Interviewer: The target is holo-[acyl-carrier-protein] synthase from Desulfomonile tiedjei. Its site combines helices and loops, with a hydrophobic patch bordered by arginines.

The target sequence is: MILGIGVDLVPVARMKRVLRSRWADRFVSRVFLPEEIVHCKSAPDPAQSYAARFAAKEAMAKALGTGFTRGVGPGNILVAGSEASRPEIILTGRVSELAKDMQIRSIHVSLSHTQETAAAFVVVETV

The starting 92-residue minibinder is: GVIATEEDFEMIVRFDTMSELEAFAEGGLEVIADYWGGDIDEMNEKQLELLKELKKLFKKLRDLMKEEASDENIKQRAETRRKIAKVLVKLQ

How does it sit there?

Designer: All structures and binding effects here are computed, not measured. The binder's first helix lays Met11, Ile12 and Phe15 on the patch, which includes target Val18, Trp23, Phe27 and Phe54.

Interviewer: The first binder mutant takes Glu7 to Lys in helix 1 and Ala69 to Glu in a loop. What happens?

Designer: It outperforms the start in silico and is carried forward. Ala69 only grazes target Thr69 and Arg70, whereas Glu69 rests against both and forms backbone hydrogen bonds with Arg70. Position 7 still just brushes target Arg14, so the loop seems the likelier contributor, though neither mutation is isolated.

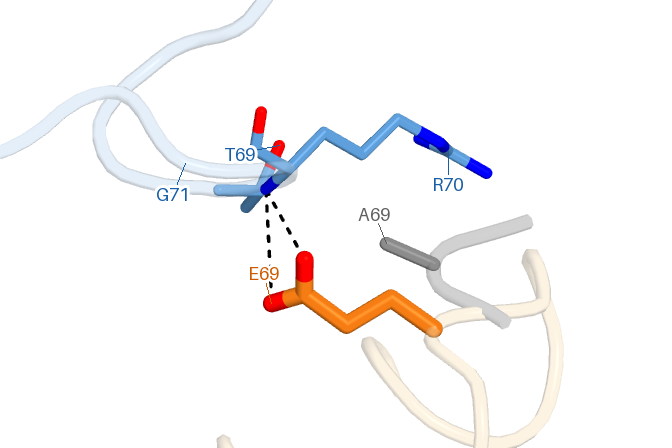
Ala69 to Glu, with the old side chain gray, the new one orange, and target Thr69, Arg70 and Gly71 blue. Here and below, any dashes link polar atoms that lie close in one sampled model; the description keeps to bonds found in a majority of the models.

Interviewer: What about Met11 to Val and Phe15 to Leu?

Designer: That mutant underperforms the best design so far by a wide computed margin. Val11 loses target Arg14, and Leu15 no longer reaches target Phe54, Phe68 or Pro74. The smaller side chains probably leave the patch underfilled.

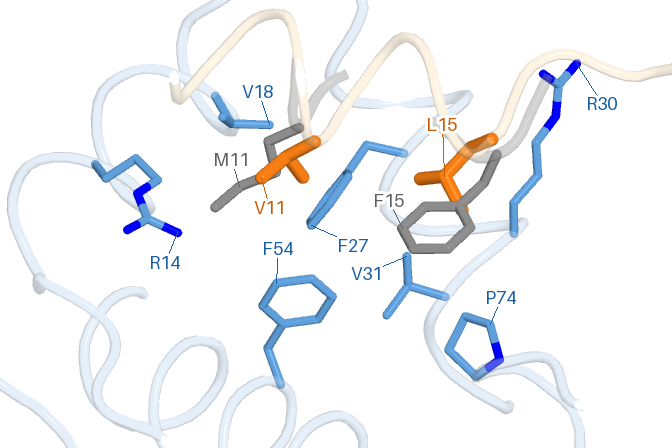
Phe15 to Leu and Met11 to Val, near target Arg14, Phe27, Val31, Phe54 and Pro74.

Interviewer: And Ile12 to Phe, with Phe24 to Glu in helix 2?

Designer: In silico, it underperforms heavily. Phe12 keeps target Val18 and Trp23 and adds Phe27, while Glu24 gives up a faint contact with target Arg26. The ring may be too bulky at 12, or losing Phe24 may unsettle the binder's fold.

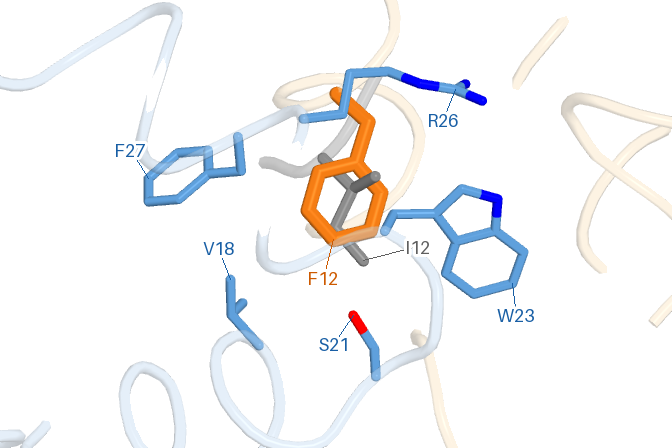
Ile12 to Phe, beside target Val18, Trp23 and Phe27.

Interviewer: How about two loop mutations, Ile3 to Lys and Glu69 to Asp?

Designer: Together they greatly underperform in silico. The binder shifts, position 3 leaves target Arg17, and position 69 loses its hold on target Thr69 and Arg70. The contacts cannot say which mutation prompts the shift.

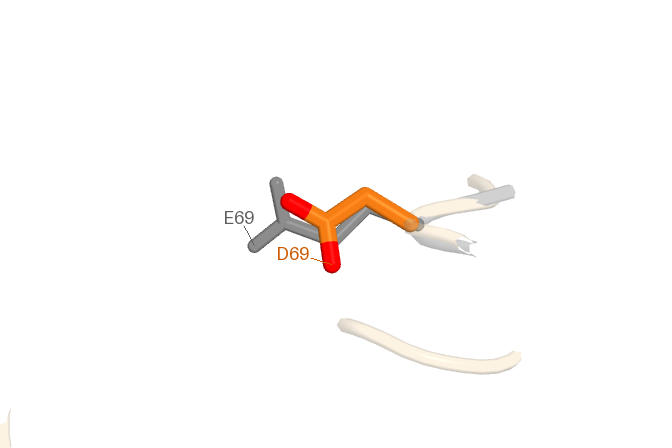
Glu69 to Asp, with the old binder laid onto the new pose.

Interviewer: Take Ile12 to Thr, with Tyr35 to Val in helix 3.

Designer: This mutant underperforms severely in silico, with no reliable placement on the target. Both original residues lean on target Trp23, and Tyr35 also hydrogen-bonds to target Arg26. Smaller replacements plausibly strip away the packing around that tryptophan.

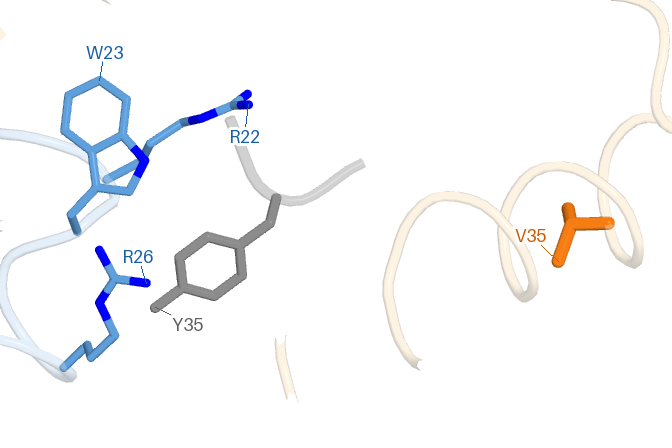
Tyr35 to Val, laid onto the earlier pose beside target Arg22, Trp23 and Arg26.

Interviewer: What comes of Val13 to Tyr in helix 1 and Glu20 to Asp in helix 2?

Designer: The pair underperforms in silico. Asp20 keeps the salt bridge to target Arg30 but loses contact with Arg26. Position 13 makes no lasting contact either way, yet binder Tyr35 stops packing against target Trp23, so the cost may be indirect.

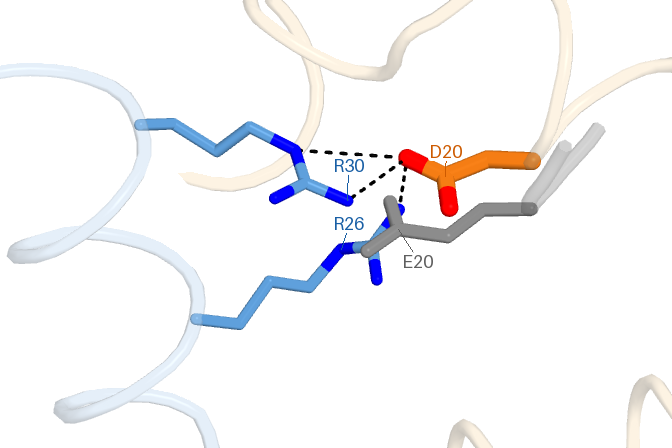
Glu20 to Asp, with target Arg26 and Arg30.

Interviewer: And Asp8 to Ser with Met11 to Arg, both in helix 1?

Designer: It underperforms drastically in silico, and no trustworthy complex emerges. Serine cannot replace Asp8's salt bridge to target Arg17, and arginine would put a charge where Met11 meets target Phe27 and Phe54. Either could be responsible.

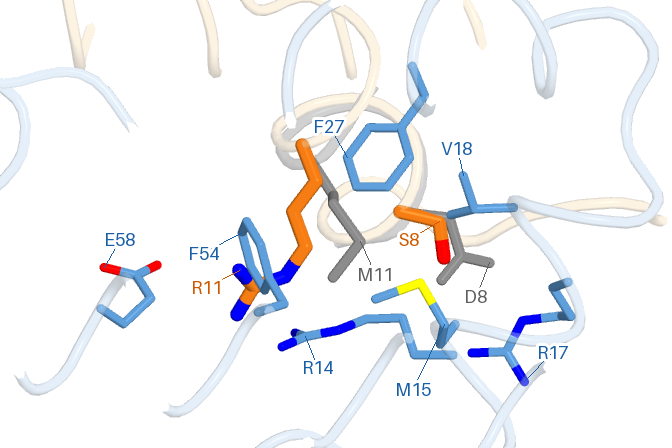
Met11 to Arg and Asp8 to Ser, laid onto the earlier pose near target Arg17, Phe27 and Phe54.

Interviewer: What of Tyr35 to Arg, with Ile74 to Thr in helix 5?

Designer: In silico it underperforms by far, and its position is again uncertain. Tyr35 lies against target Trp23 and Arg26, and Ile74 against target Thr69 and Arg70. Both contacts may suffer, and the target's arginines could repel Arg35.

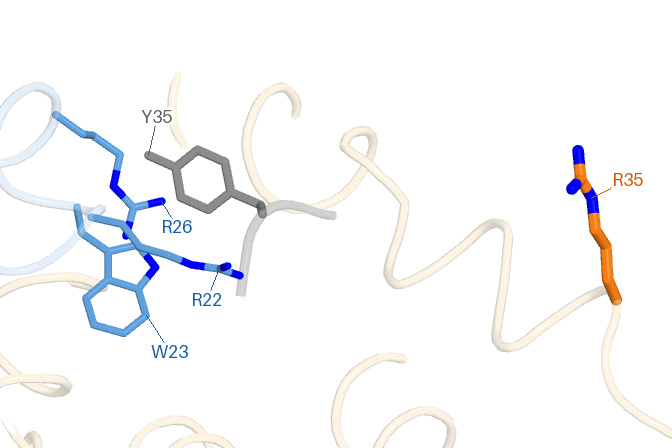
Tyr35 to Arg, laid onto the earlier pose by target Arg22, Trp23 and Arg26.

Interviewer: How do Ile3 to Glu and Phe15 to Tyr fare?

Designer: They underperform in silico. Position 3 still skims target Arg17. Tyr15 retains most of phenylalanine's contacts and adds a hydrogen bond to target Glu58, which may not repay the cost of burying a hydroxyl.

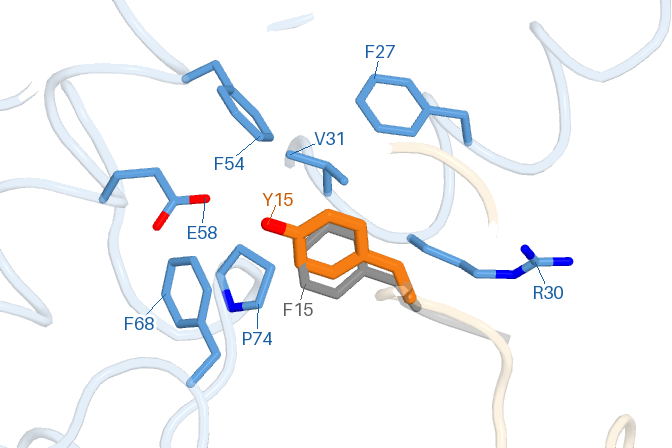
Phe15 to Tyr, among target Phe27, Val31, Phe54, Glu58 and Phe68.

Interviewer: Consider Asp16 to Leu and Thr17 to Asp, in the loop after helix 1.

Designer: This mutant outperforms in silico and becomes the best design so far. Position 16 trades a salt bridge with target Arg26 for a light touch on Arg30, while Asp17 keeps threonine's packing against target Arg30 and adds a salt bridge. The acid may be better placed there, though the leucine could also contribute.

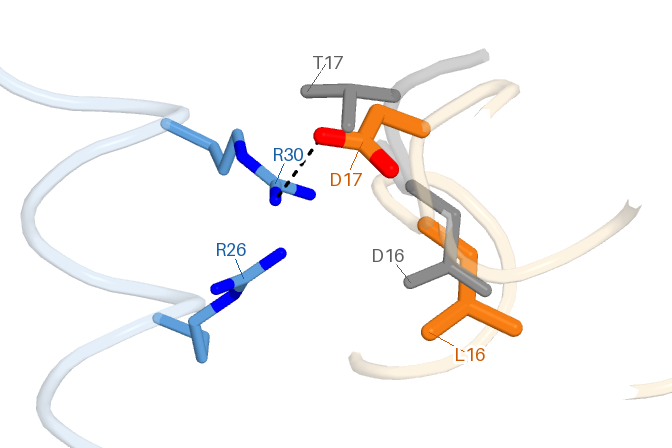
Thr17 to Asp and Asp16 to Leu, beside target Arg26 and Arg30.

Interviewer: From there, what do Leu16 to Val and Glu20 to Gln do?

Designer: They leave it about level in silico. Val16 still grazes target Arg30. Gln20 loses the salt bridges to target Arg26 and Arg30, and binder Asp17 loses its own, suggesting these bridges are dispensable.

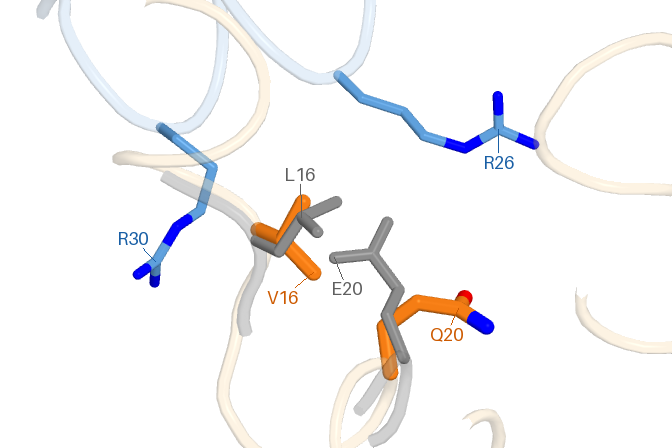
Glu20 to Gln and Leu16 to Val, near target Arg26 and Arg30.

Interviewer: And Ile12 to Val with Glu69 to Tyr?

Designer: It roughly ties in silico and is not kept. Valine, branched and nonpolar like isoleucine, still meets target Val18 and Trp23. Tyr69 loses the hydrogen bonds to target Arg70 but lies against it and Thr69, perhaps compensating.

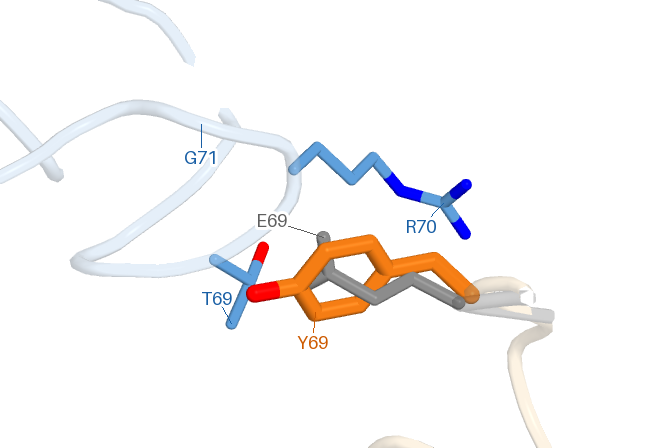
Glu69 to Tyr, with target Thr69, Arg70 and Gly71.

Interviewer: What about Ile3 to Lys, with Gln47 to Arg in helix 4?

Designer: Computed performance hardly moves, so neither is adopted. In the best design so far, Ile3 covers target Arg17, Val18, Ser21 and Trp23, while Lys3 merely brushes Arg17. That packing appears optional. Position 47 has no stable contact in either form.

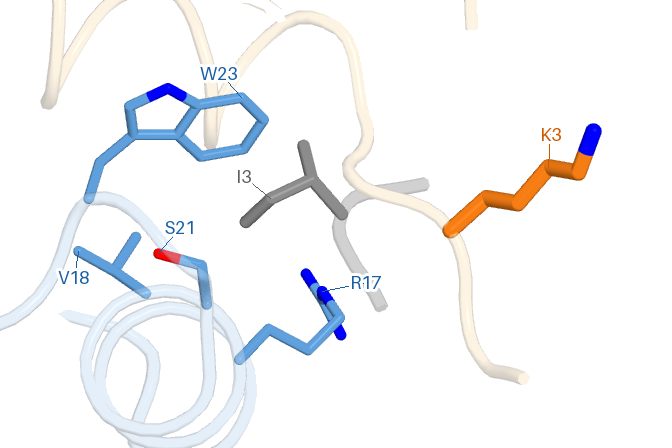
Ile3 to Lys, near target Arg17, Val18, Ser21 and Trp23.

Interviewer: How does Met11 to Trp with Ile74 to Glu compare?

Designer: It comes out about even in silico and is set aside. Trp11 keeps methionine's contacts and reaches target Val10, so there seems to be room for a large ring. Glu74 retains target Thr69 but loses Arg70.

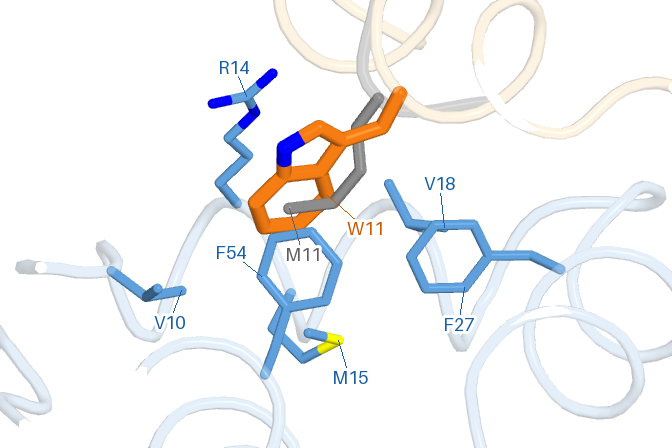
Met11 to Trp, among target Val10, Met15, Val18, Phe27 and Phe54.

Interviewer: And Ile12 to Thr with Ile74 to Gln?

Designer: That combination underperforms sharply in silico. Thr12 hydrogen-bonds to target Trp23 but loses Val18, Gln74 loses target Arg70, and backbone hydrogen bonds disappear elsewhere. Since Glu74 sheds the same contact in a mutant that holds level, polarity at 12 is the likelier problem.

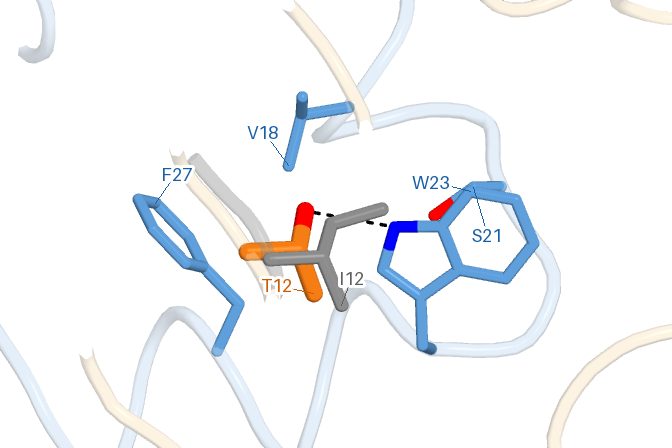
Ile12 to Thr, beside target Val18, Ser21, Trp23 and Phe27.

Interviewer: What if Met11 to Trp comes with Leu29 to Glu, in helix 3?

Designer: It roughly matches the best design so far in silico, without replacing it. Trp11 again adds target Val10, and position 29 makes no steady contact. The binder's Arg14 swaps its salt bridge with target Glu58 for a hydrogen bond to target Phe68's backbone.

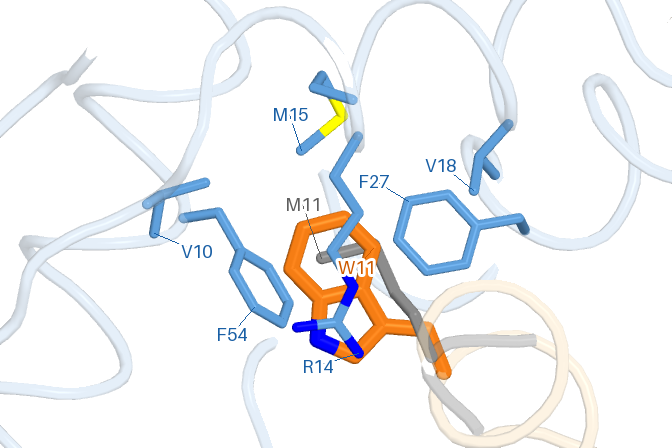
Met11 to Trp, with target Val10, Arg14, Phe27 and Phe54.

Interviewer: What follows from Glu20 to Ile and Glu69 to Arg?

Designer: In silico, the mutant underperforms. Ile20 touches target Arg26 but forms no salt bridges. Arg69 moves from target Arg70 to Thr69, and binder Asp71 loses its bridge to Arg70. Other mutants tolerate losing Glu20's bridges, so repulsion near target Arg70 is a plausible cause.

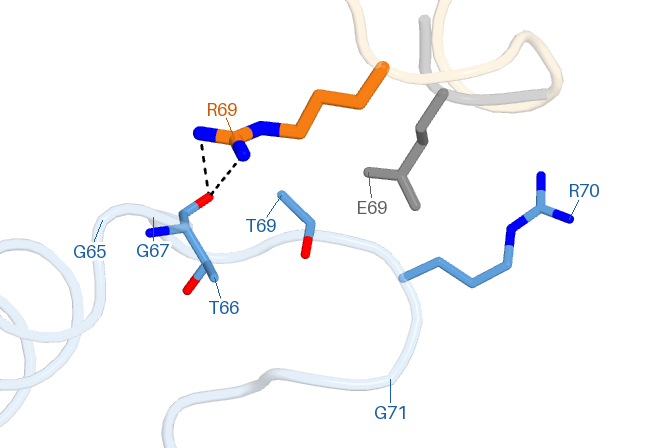
Glu69 to Arg, near target Gly67, Thr69 and Arg70.

Interviewer: And Leu48 to Lys in helix 4, with Glu69 to Asp?

Designer: The result is essentially unchanged in silico, and neither is retained. Position 48 stays off the interface, and Asp69 preserves glutamate's packing and hydrogen bonds with target Arg70. Aspartate can evidently fit, so its earlier loss of contact probably depends on the surrounding sequence.

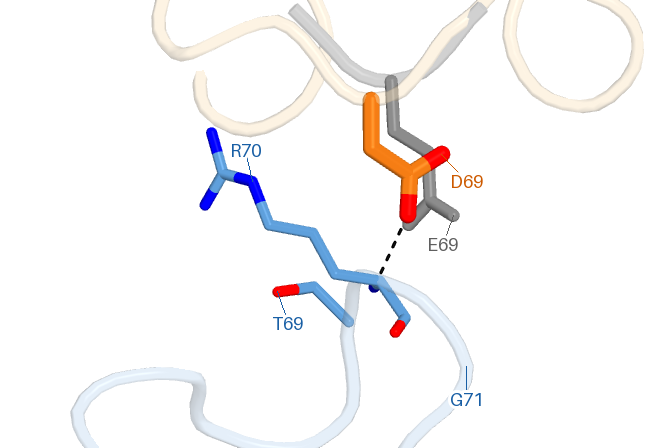
Glu69 to Asp, beside target Thr69, Arg70 and Gly71.

Interviewer: Which design is best overall?

Designer: The one carrying Glu7 to Lys, Asp16 to Leu, Thr17 to Asp and Ala69 to Glu. It far outperforms the start in silico, with a confidently predicted interface.

Its sequence is: GVIATEKDFEMIVRFLDMSELEAFAEGGLEVIADYWGGDIDEMNEKQLELLKELKKLFKKLRDLMKEEESDENIKQRAETRRKIAKVLVKLQ

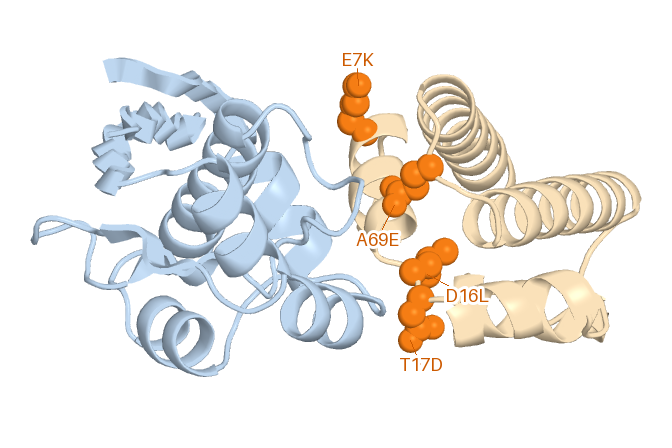
The final complex, with the target pale blue, the binder pale orange and the side chains that differ from the start as orange spheres.

Interviewer: What does this target want from a binder?

Designer: The predictions favor a well-filled hydrophobic center, though paired mutations make each assignment tentative. That means methionine or tryptophan at binder position 11 and phenylalanine at 15, against target Phe27 and Phe54, with isoleucine or valine at 12 and tyrosine at 35 around target Trp23.

At the rim, they favor Asp8 facing target Arg17, Leu16 with Asp17 near target Arg30, and a residue at 69 that engages target Arg70, whether glutamate, tyrosine or, in some contexts, aspartate. Individual salt bridges appear less important than central packing.

They disfavor shrinking 11 and 15 together, adding a hydroxyl at 15, putting threonine or phenylalanine at 12, and bringing arginine to 11, 35 or 69 against this already arginine-rich surface.